# Substitutions in a nanobody against a HEPN domain protein

The starting design is a 113-residue nanobody that sits against helices and a connecting loop of its target, a HEPN domain-containing protein from Acidianus. All structures and outcomes here come from computation, and none from measurement.

Target: MMLIRTSAEIYLEEADEFLNKGDLVDACEKYYKAARESIILLAYKYNIHGDNIEDIVTKLAEILGDNIISYWAGASLLYTARKELDAELIKMYRQDVVELVNLANEKFNS

Starting design: DVQLQASGGGSVQAGGSLRLSCVASQNISDLIMMGWYRQVPGSQRERVALIPPRHTSYAGSVEGRFTISRDNAKNSIYLQMNNLKPEDSAVYYCRALNRNGYWGQGTQVTVSS

Numbering is sequential along each chain and follows no antibody scheme. The binder's Tyr37, Arg47 and Arg95 make polar contacts with Glu84 in the target's loop, while its Ile32, Met33 and Leu97 cover target Leu77, Thr80 and Ala81. The binder's CDR2 loop lies across target Leu89, Met92 and Tyr93, with its Arg54 reaching target Asp96 and its Ser57 reaching target Asp86.

Every substitution is in the binder. Each mutant is made from, and compared with, the parent sequence, meaning the best design so far.

## 1. Positions 52 and 57

Do isoleucine in place of Pro52 and threonine in place of Ser57 leave predicted affinity intact?

Result: No, predicted affinity drops, and the parent stays. Pro52 rests against target Leu89 and Tyr93, and Ser57 hydrogen-bonds to target Asp86. Branched side chains may fit poorly here, but the mutant cannot be placed reliably enough to tell.

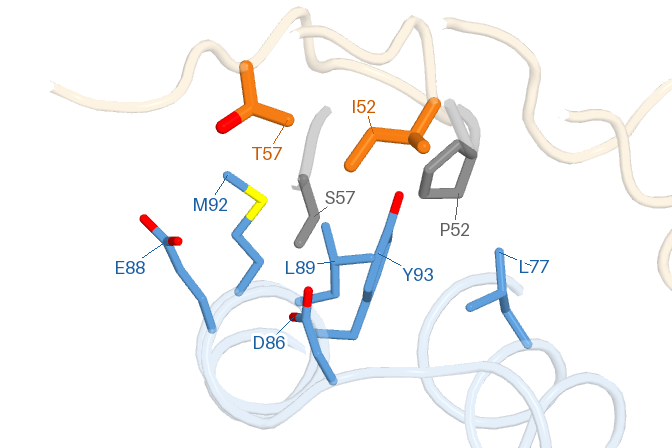
Isoleucine in place of Pro52 and threonine in place of Ser57 (old side chains gray, new orange), with target residues including Asp86, Leu89 and Tyr93 in blue. Only one of the repeated predictions is pictured each time, with dashes for its possible hydrogen bonds; a bond that most other predictions lack is treated as absent in the text.

## 2. Positions 50 and 95

Compared with the parent sequence, do isoleucine in place of Leu50 and aspartate in place of Arg95 improve modelled binding?

Result: No, modelled binding declines sharply, and neither is kept. Leu50 touches target Leu89, and Arg95 forms a salt bridge with target Glu84. The mutant's placement is uncertain, but aspartate would plausibly turn that attraction into repulsion.

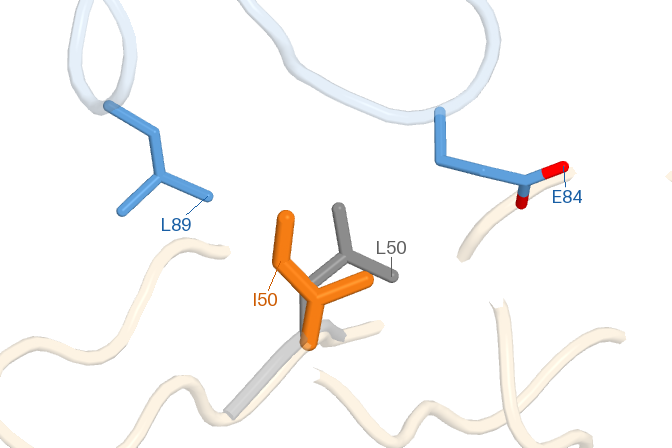
Isoleucine in place of Leu50, laid onto the parent's pose, with target Glu84 and Leu89.

## 3. Positions 33 and 99

Are leucine in place of Met33 and glutamate in place of Arg99 likely to hurt the interaction?

Result: No, they are predicted to help, and this mutant becomes the parent sequence. Met33 touches target Ala81 and Glu84, whereas Leu33 keeps only the Glu84 contact. Position 99 has no lasting contact before or after, so the contacts do not explain the gain.

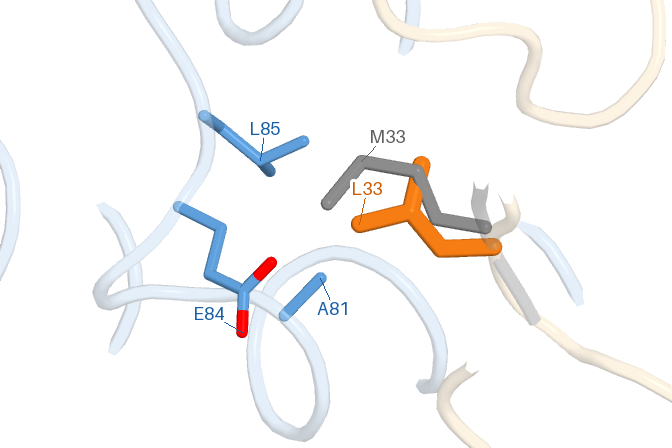
Leucine in place of Met33, with target Ala81, Glu84 and Leu85.

## 4. Positions 32 and 55

With valine in place of Ile32 and tryptophan in place of His55, does predicted binding go down?

Result: No, predicted binding goes up, and both carry forward. The smaller Val32 still covers target Leu77 and Thr80. Trp55 gives up histidine's contact with target Leu89 but keeps Met92 and Tyr93. Its broad ring may suit those largely nonpolar neighbours, though either substitution could be responsible.

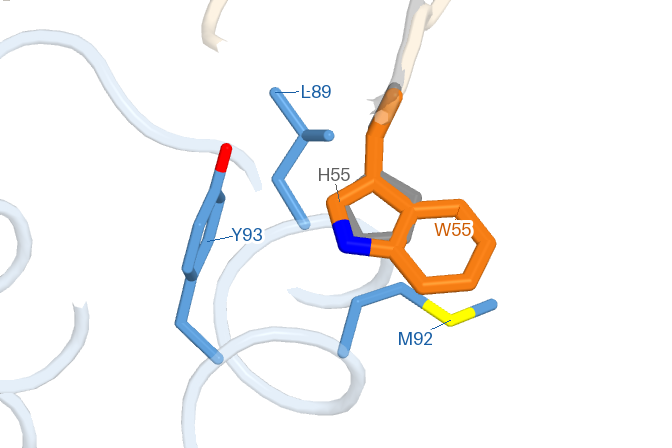
Tryptophan in place of His55, with target Leu89, Met92 and Tyr93.

## 5. Positions 53 and 98

Do tyrosine in place of Pro53 and aspartate in place of Asn98 preserve computed affinity?

Result: No, computed affinity falls steeply, and the parent stays. Pro53 lies against target Leu77, and its backbone hydrogen-bonds to target Tyr93, while Asn98 only grazes target Thr80. The mutant has no dependable pose, leaving the cause open.

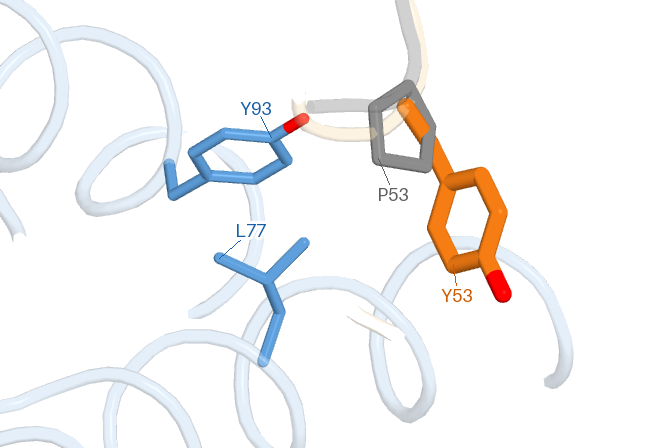
Tyrosine in place of Pro53, with target Leu77 and Tyr93.

## 6. Positions 53 and 97

Does the mutant with tyrosine in place of Pro53 and valine in place of Leu97 improve on the parent's modelled binding?

Result: No, modelled binding is much weaker, and it is set aside. Val97 keeps target Ala81 and adds Glu84, but Tyr53 finds no stable partner. The binder shifts, gaining contacts that include a salt bridge from its Arg47 to target Glu88. Meanwhile its Val32 leaves target Leu77, and its Leu33 and Tyr37 lose their contacts with target Glu84.

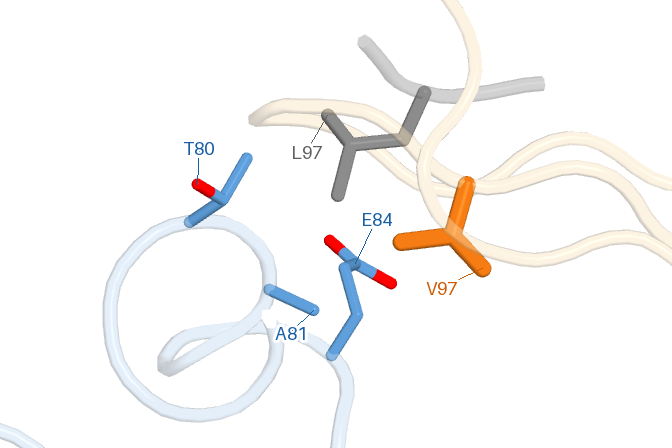
Valine in place of Leu97, with target Thr80, Ala81 and Glu84.

## 7. Positions 54 and 95

Are alanine in place of Arg54 and serine in place of Arg95 likely to harm the interaction?

Result: Yes, the predicted harm is large, and neither is kept. The arginines form salt bridges with target Asp96 and Glu84, respectively. Short, neutral side chains cannot replace these, which may be why no reliable complex emerges.

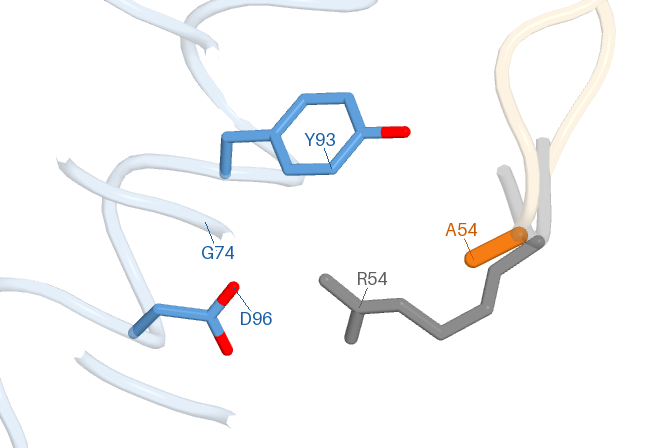
Alanine in place of Arg54, laid onto the parent's pose, with target Gly74, Tyr93 and Asp96.

## 8. Positions 53 and 55

With tyrosine in place of Pro53 and glycine in place of Trp55, does predicted binding fall?

Result: No, predicted binding rises, and this mutant becomes the parent sequence. Tyr53 nestles against target Ala73, Leu77 and Tyr93 and hydrogen-bonds to the backbone of target Gly74. Binder Arg54 now supplies the backbone hydrogen bond to target Tyr93. Gly55 only brushes target Leu89 and Met92, and binder Leu33 loosens from target Glu84.

The same tyrosine fares badly in mutants 5 and 6, which retain Trp55. Glycine may give the loop the room or flexibility to seat it, although those mutants each carry another substitution too.

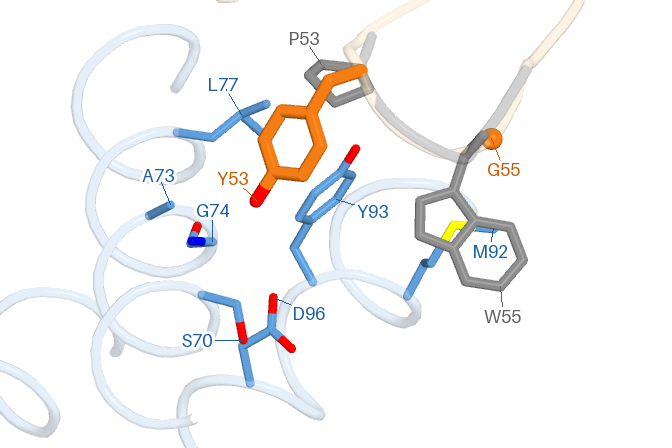
Tyrosine in place of Pro53 and glycine in place of Trp55, with target Ala73, Gly74, Leu77, Met92 and Tyr93.

## 9. Positions 57 and 99

Do lysine in place of Ser57 and lysine in place of Glu99 leave expected affinity intact?

Result: No, expected affinity drops greatly, and the parent stays. The binder docks differently. Lys57 trades serine's partners, target Asp86 and Leu89, for Met92, Tyr93 and a salt bridge with Asp96, while Lys99 merely skims the target. A new salt bridge need not make up for a rearranged interface.

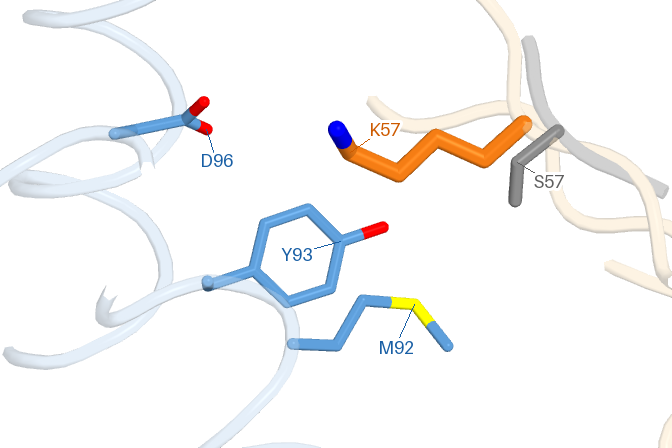
Lysine in place of Ser57, with the parent laid onto the new pose beside target Met92, Tyr93 and Asp96.

## 10. Positions 53 and 57

Relative to the parent sequence, do threonine in place of Tyr53 and asparagine in place of Ser57 improve computed binding?

Result: No, computed binding declines heavily, and both are dropped. Asn57 keeps serine's contacts. Thr53 hydrogen-bonds to target Tyr93 but loses the ring's packing and its bond to target Gly74, which seems the likelier cause.

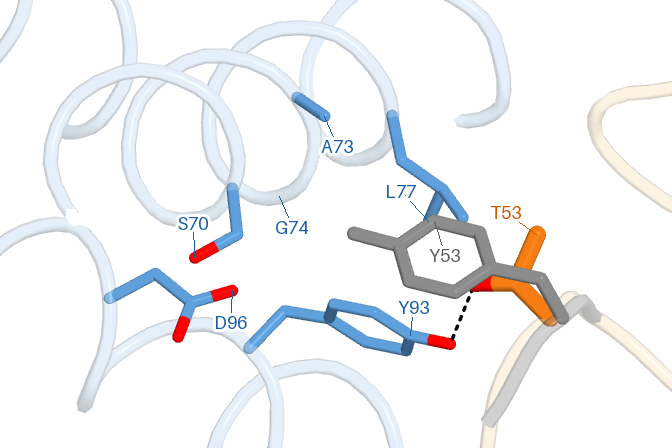
Threonine in place of Tyr53, with target Ala73, Gly74, Leu77 and Tyr93.

## 11. Positions 53 and 55

Are asparagine in place of Tyr53 and tyrosine in place of Gly55 likely to hurt the interaction?

Result: Yes, they are predicted to hurt it badly, and the parent stays. Asn53 makes only a backbone hydrogen bond to target Tyr93. Tyr55 leans on target Met92 and Tyr93, and binder Leu97 loses target Thr80. A ring at 55 apparently cannot stand in for one at 53, which reaches a different patch.

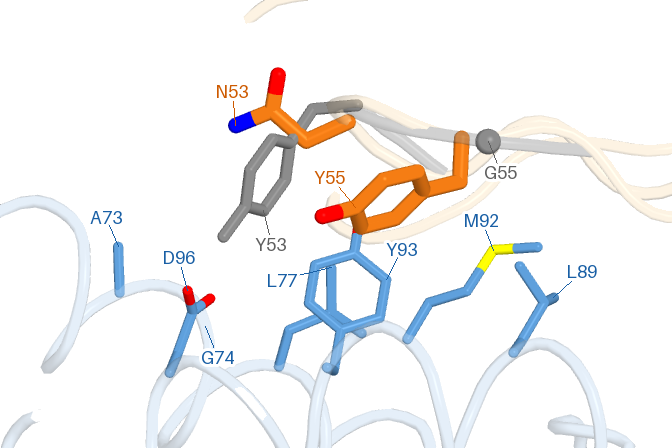
Asparagine in place of Tyr53 and tyrosine in place of Gly55, with target Ala73, Leu77, Met92 and Tyr93.

## 12. Positions 53 and 57

With phenylalanine in place of Tyr53 and arginine in place of Ser57, does modelled binding go down?

Result: Yes, modelled binding drops a long way, and neither is kept. Phe53 occupies the same patch but lacks the hydroxyl to bond with target Gly74. Arg57 forms a salt bridge with target Asp86 and touches Glu88 and Leu89. The missing hydroxyl, arginine's bulk or both could be responsible.

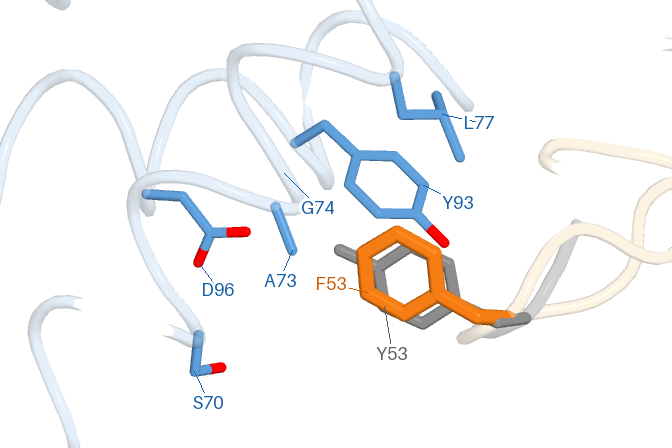
Phenylalanine in place of Tyr53, with target Ala73, Gly74, Leu77 and Tyr93.

## 13. Positions 33 and 54

Do valine in place of Leu33 and asparagine in place of Arg54 preserve predicted affinity?

Result: No, predicted affinity is far lower, and the parent stays. Leu33 makes only glancing contact, but Arg54 pairs with target Asp96, bonds to the backbone of target Met92 and lies along target Tyr93. The mutant's pose is unresolved, though losing arginine's charge and reach is the more plausible cause.

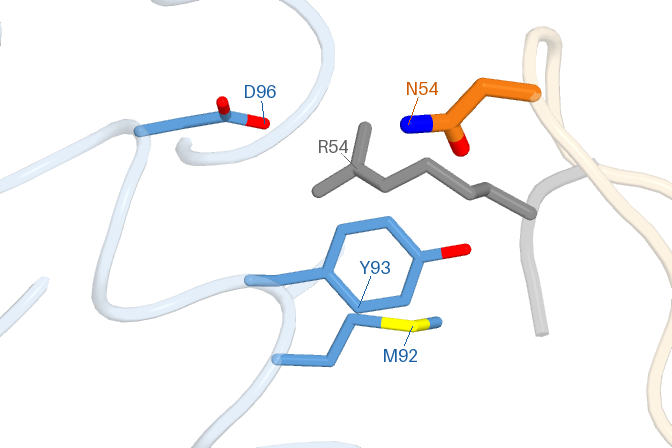
Asparagine in place of Arg54, with target Met92, Tyr93 and Asp96.

## 14. Positions 54 and 98

Does the mutant with asparagine in place of Arg54 and isoleucine in place of Asn98 have better computed binding than the parent?

Result: No, computed binding is much worse, and it is discarded. Again no trustworthy pose emerges. Since Asn98 hardly meets target Thr80, suspicion falls on the loss of Arg54, shared with the previous mutant.

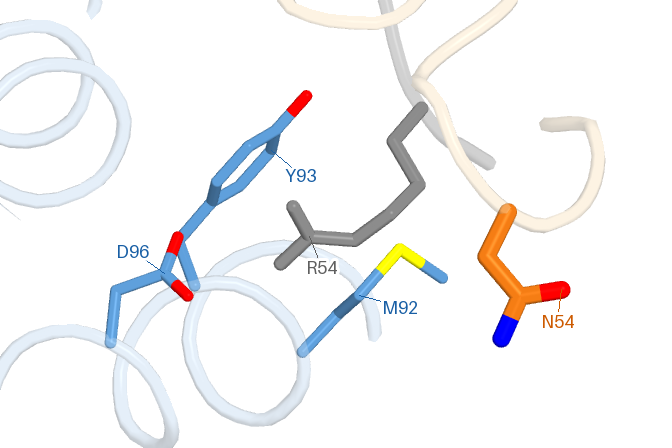
Asparagine in place of Arg54, shown with Met92, Tyr93 and Asp96 of the target.

## 15. Positions 57 and 98

Are glutamate in place of Ser57 and serine in place of Asn98 likely to weaken the interaction?

Result: Yes, the predicted weakening is severe, and the parent stays. The binder sits differently, with Glu57 against target Met92 and Ser98 only grazing target Thr80 and Ala81. Repulsion from target Asp86, the former hydrogen-bond partner of position 57, may contribute.

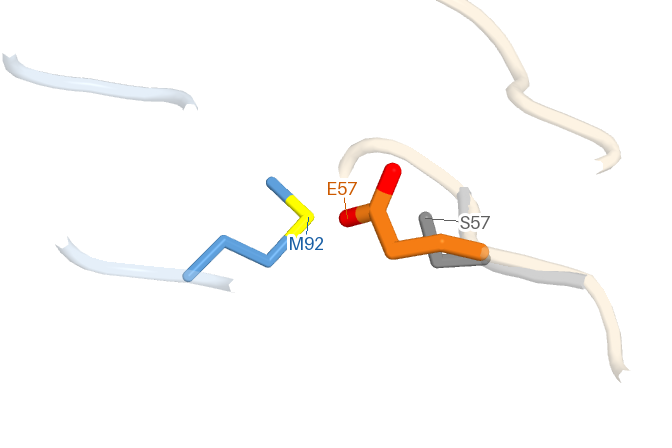
Glutamate in place of Ser57, with the parent laid onto the new pose beside target Met92.

## 16. Positions 33 and 54

With phenylalanine in place of Leu33 and glutamine in place of Arg54, does expected binding fall?

Result: Yes, expected binding falls sharply, and both are dropped. Phe33 presses against target Ala81, Glu84 and Leu85, and binder Arg47 and Arg95 gain contacts nearby. Gln54, however, retains only the backbone bond to target Tyr93. The added packing seems unable to offset arginine's lost contacts, including the salt bridge.

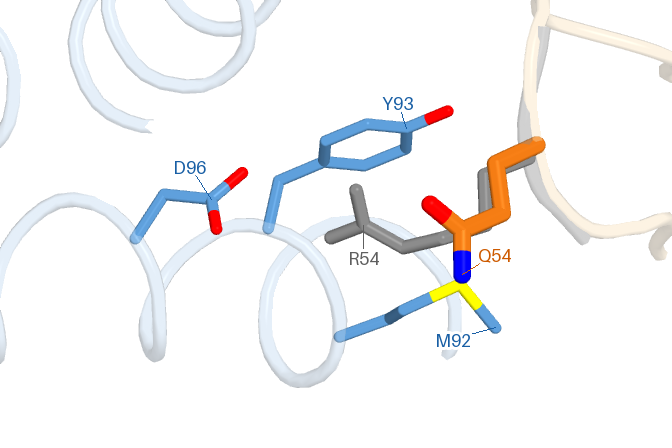
Glutamine in place of Arg54, with target Met92, Tyr93 and Asp96.

## 17. Positions 57 and 98

Do leucine in place of Ser57 and tryptophan in place of Asn98 leave modelled affinity intact?

Result: No, modelled affinity drops steeply, and the parent stays. Leu57 touches target Leu85, Asp86 and Leu89, while binder Leu50 moves from target Leu89 to Glu84. Trp98 remains marginal. Putting a nonpolar group where serine hydrogen-bonds to target Asp86 is plausibly costly.

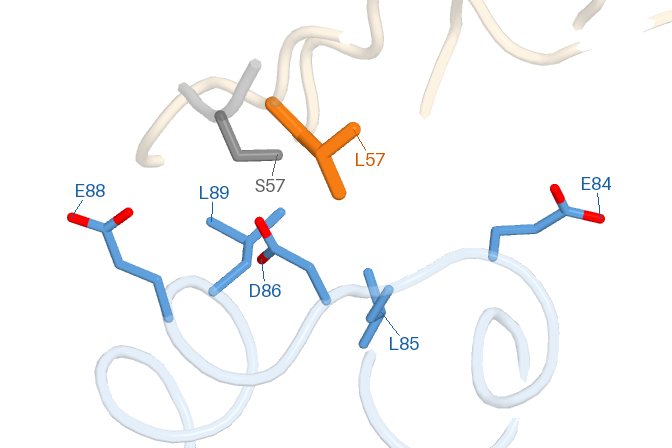
Leucine in place of Ser57, with target Leu85, Asp86 and Leu89.

## The final design

The best design is mutant 8: DVQLQASGGGSVQAGGSLRLSCVASQNISDLVLMGWYRQVPGSQRERVALIPYRGTSYAGSVEGRFTISRDNAKNSIYLQMNNLKPEDSAVYYCRALNENGYWGQGTQVTVSS

It differs from the start by Val32, Leu33, Tyr53, Gly55 and Glu99. Its predicted binding is far better than the starting design's, and its interface is modelled with confidence.

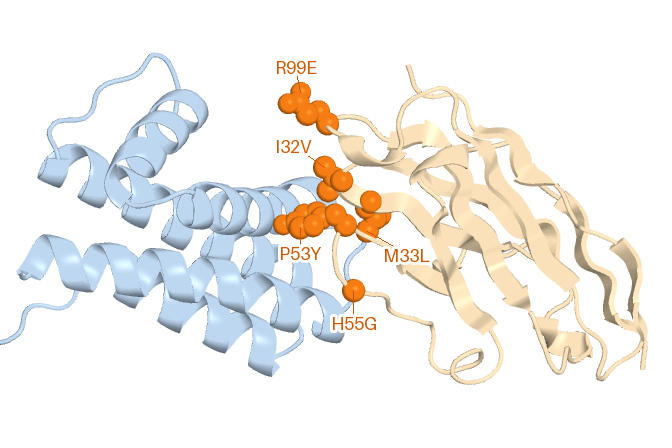
The final complex, with the target pale blue, the binder pale orange and side chains that differ from the start as orange spheres.

## What this target wants from a binder

Because the substitutions come in pairs, preferences at single positions are inferences. In CDR2, the predictions favor tyrosine at 53, with its ring against target Ala73, Leu77 and Tyr93 and a hydrogen bond to the backbone of target Gly74. It succeeds here only alongside glycine at 55. They also favor arginine at 54, facing target Asp96, and a small hydrogen-bonding serine at 57, facing target Asp86. Every mutant that replaces either one fares worse.

Around target Glu84, the favored design retains the binder's polar Tyr37 and positively charged Arg47 and Arg95. Its nonpolar Val32 and Leu97 cover target Leu77, Thr80 and Ala81, while its Leu50 and Pro52 cover target Leu89. Binder positions 33, 98 and 99 make little direct contact.

The predictions argue against neutral residues at 54, neutral or acidic ones at 95, larger or charged ones at 57, small polar ones at 53, and tryptophan at 55 together with Tyr53.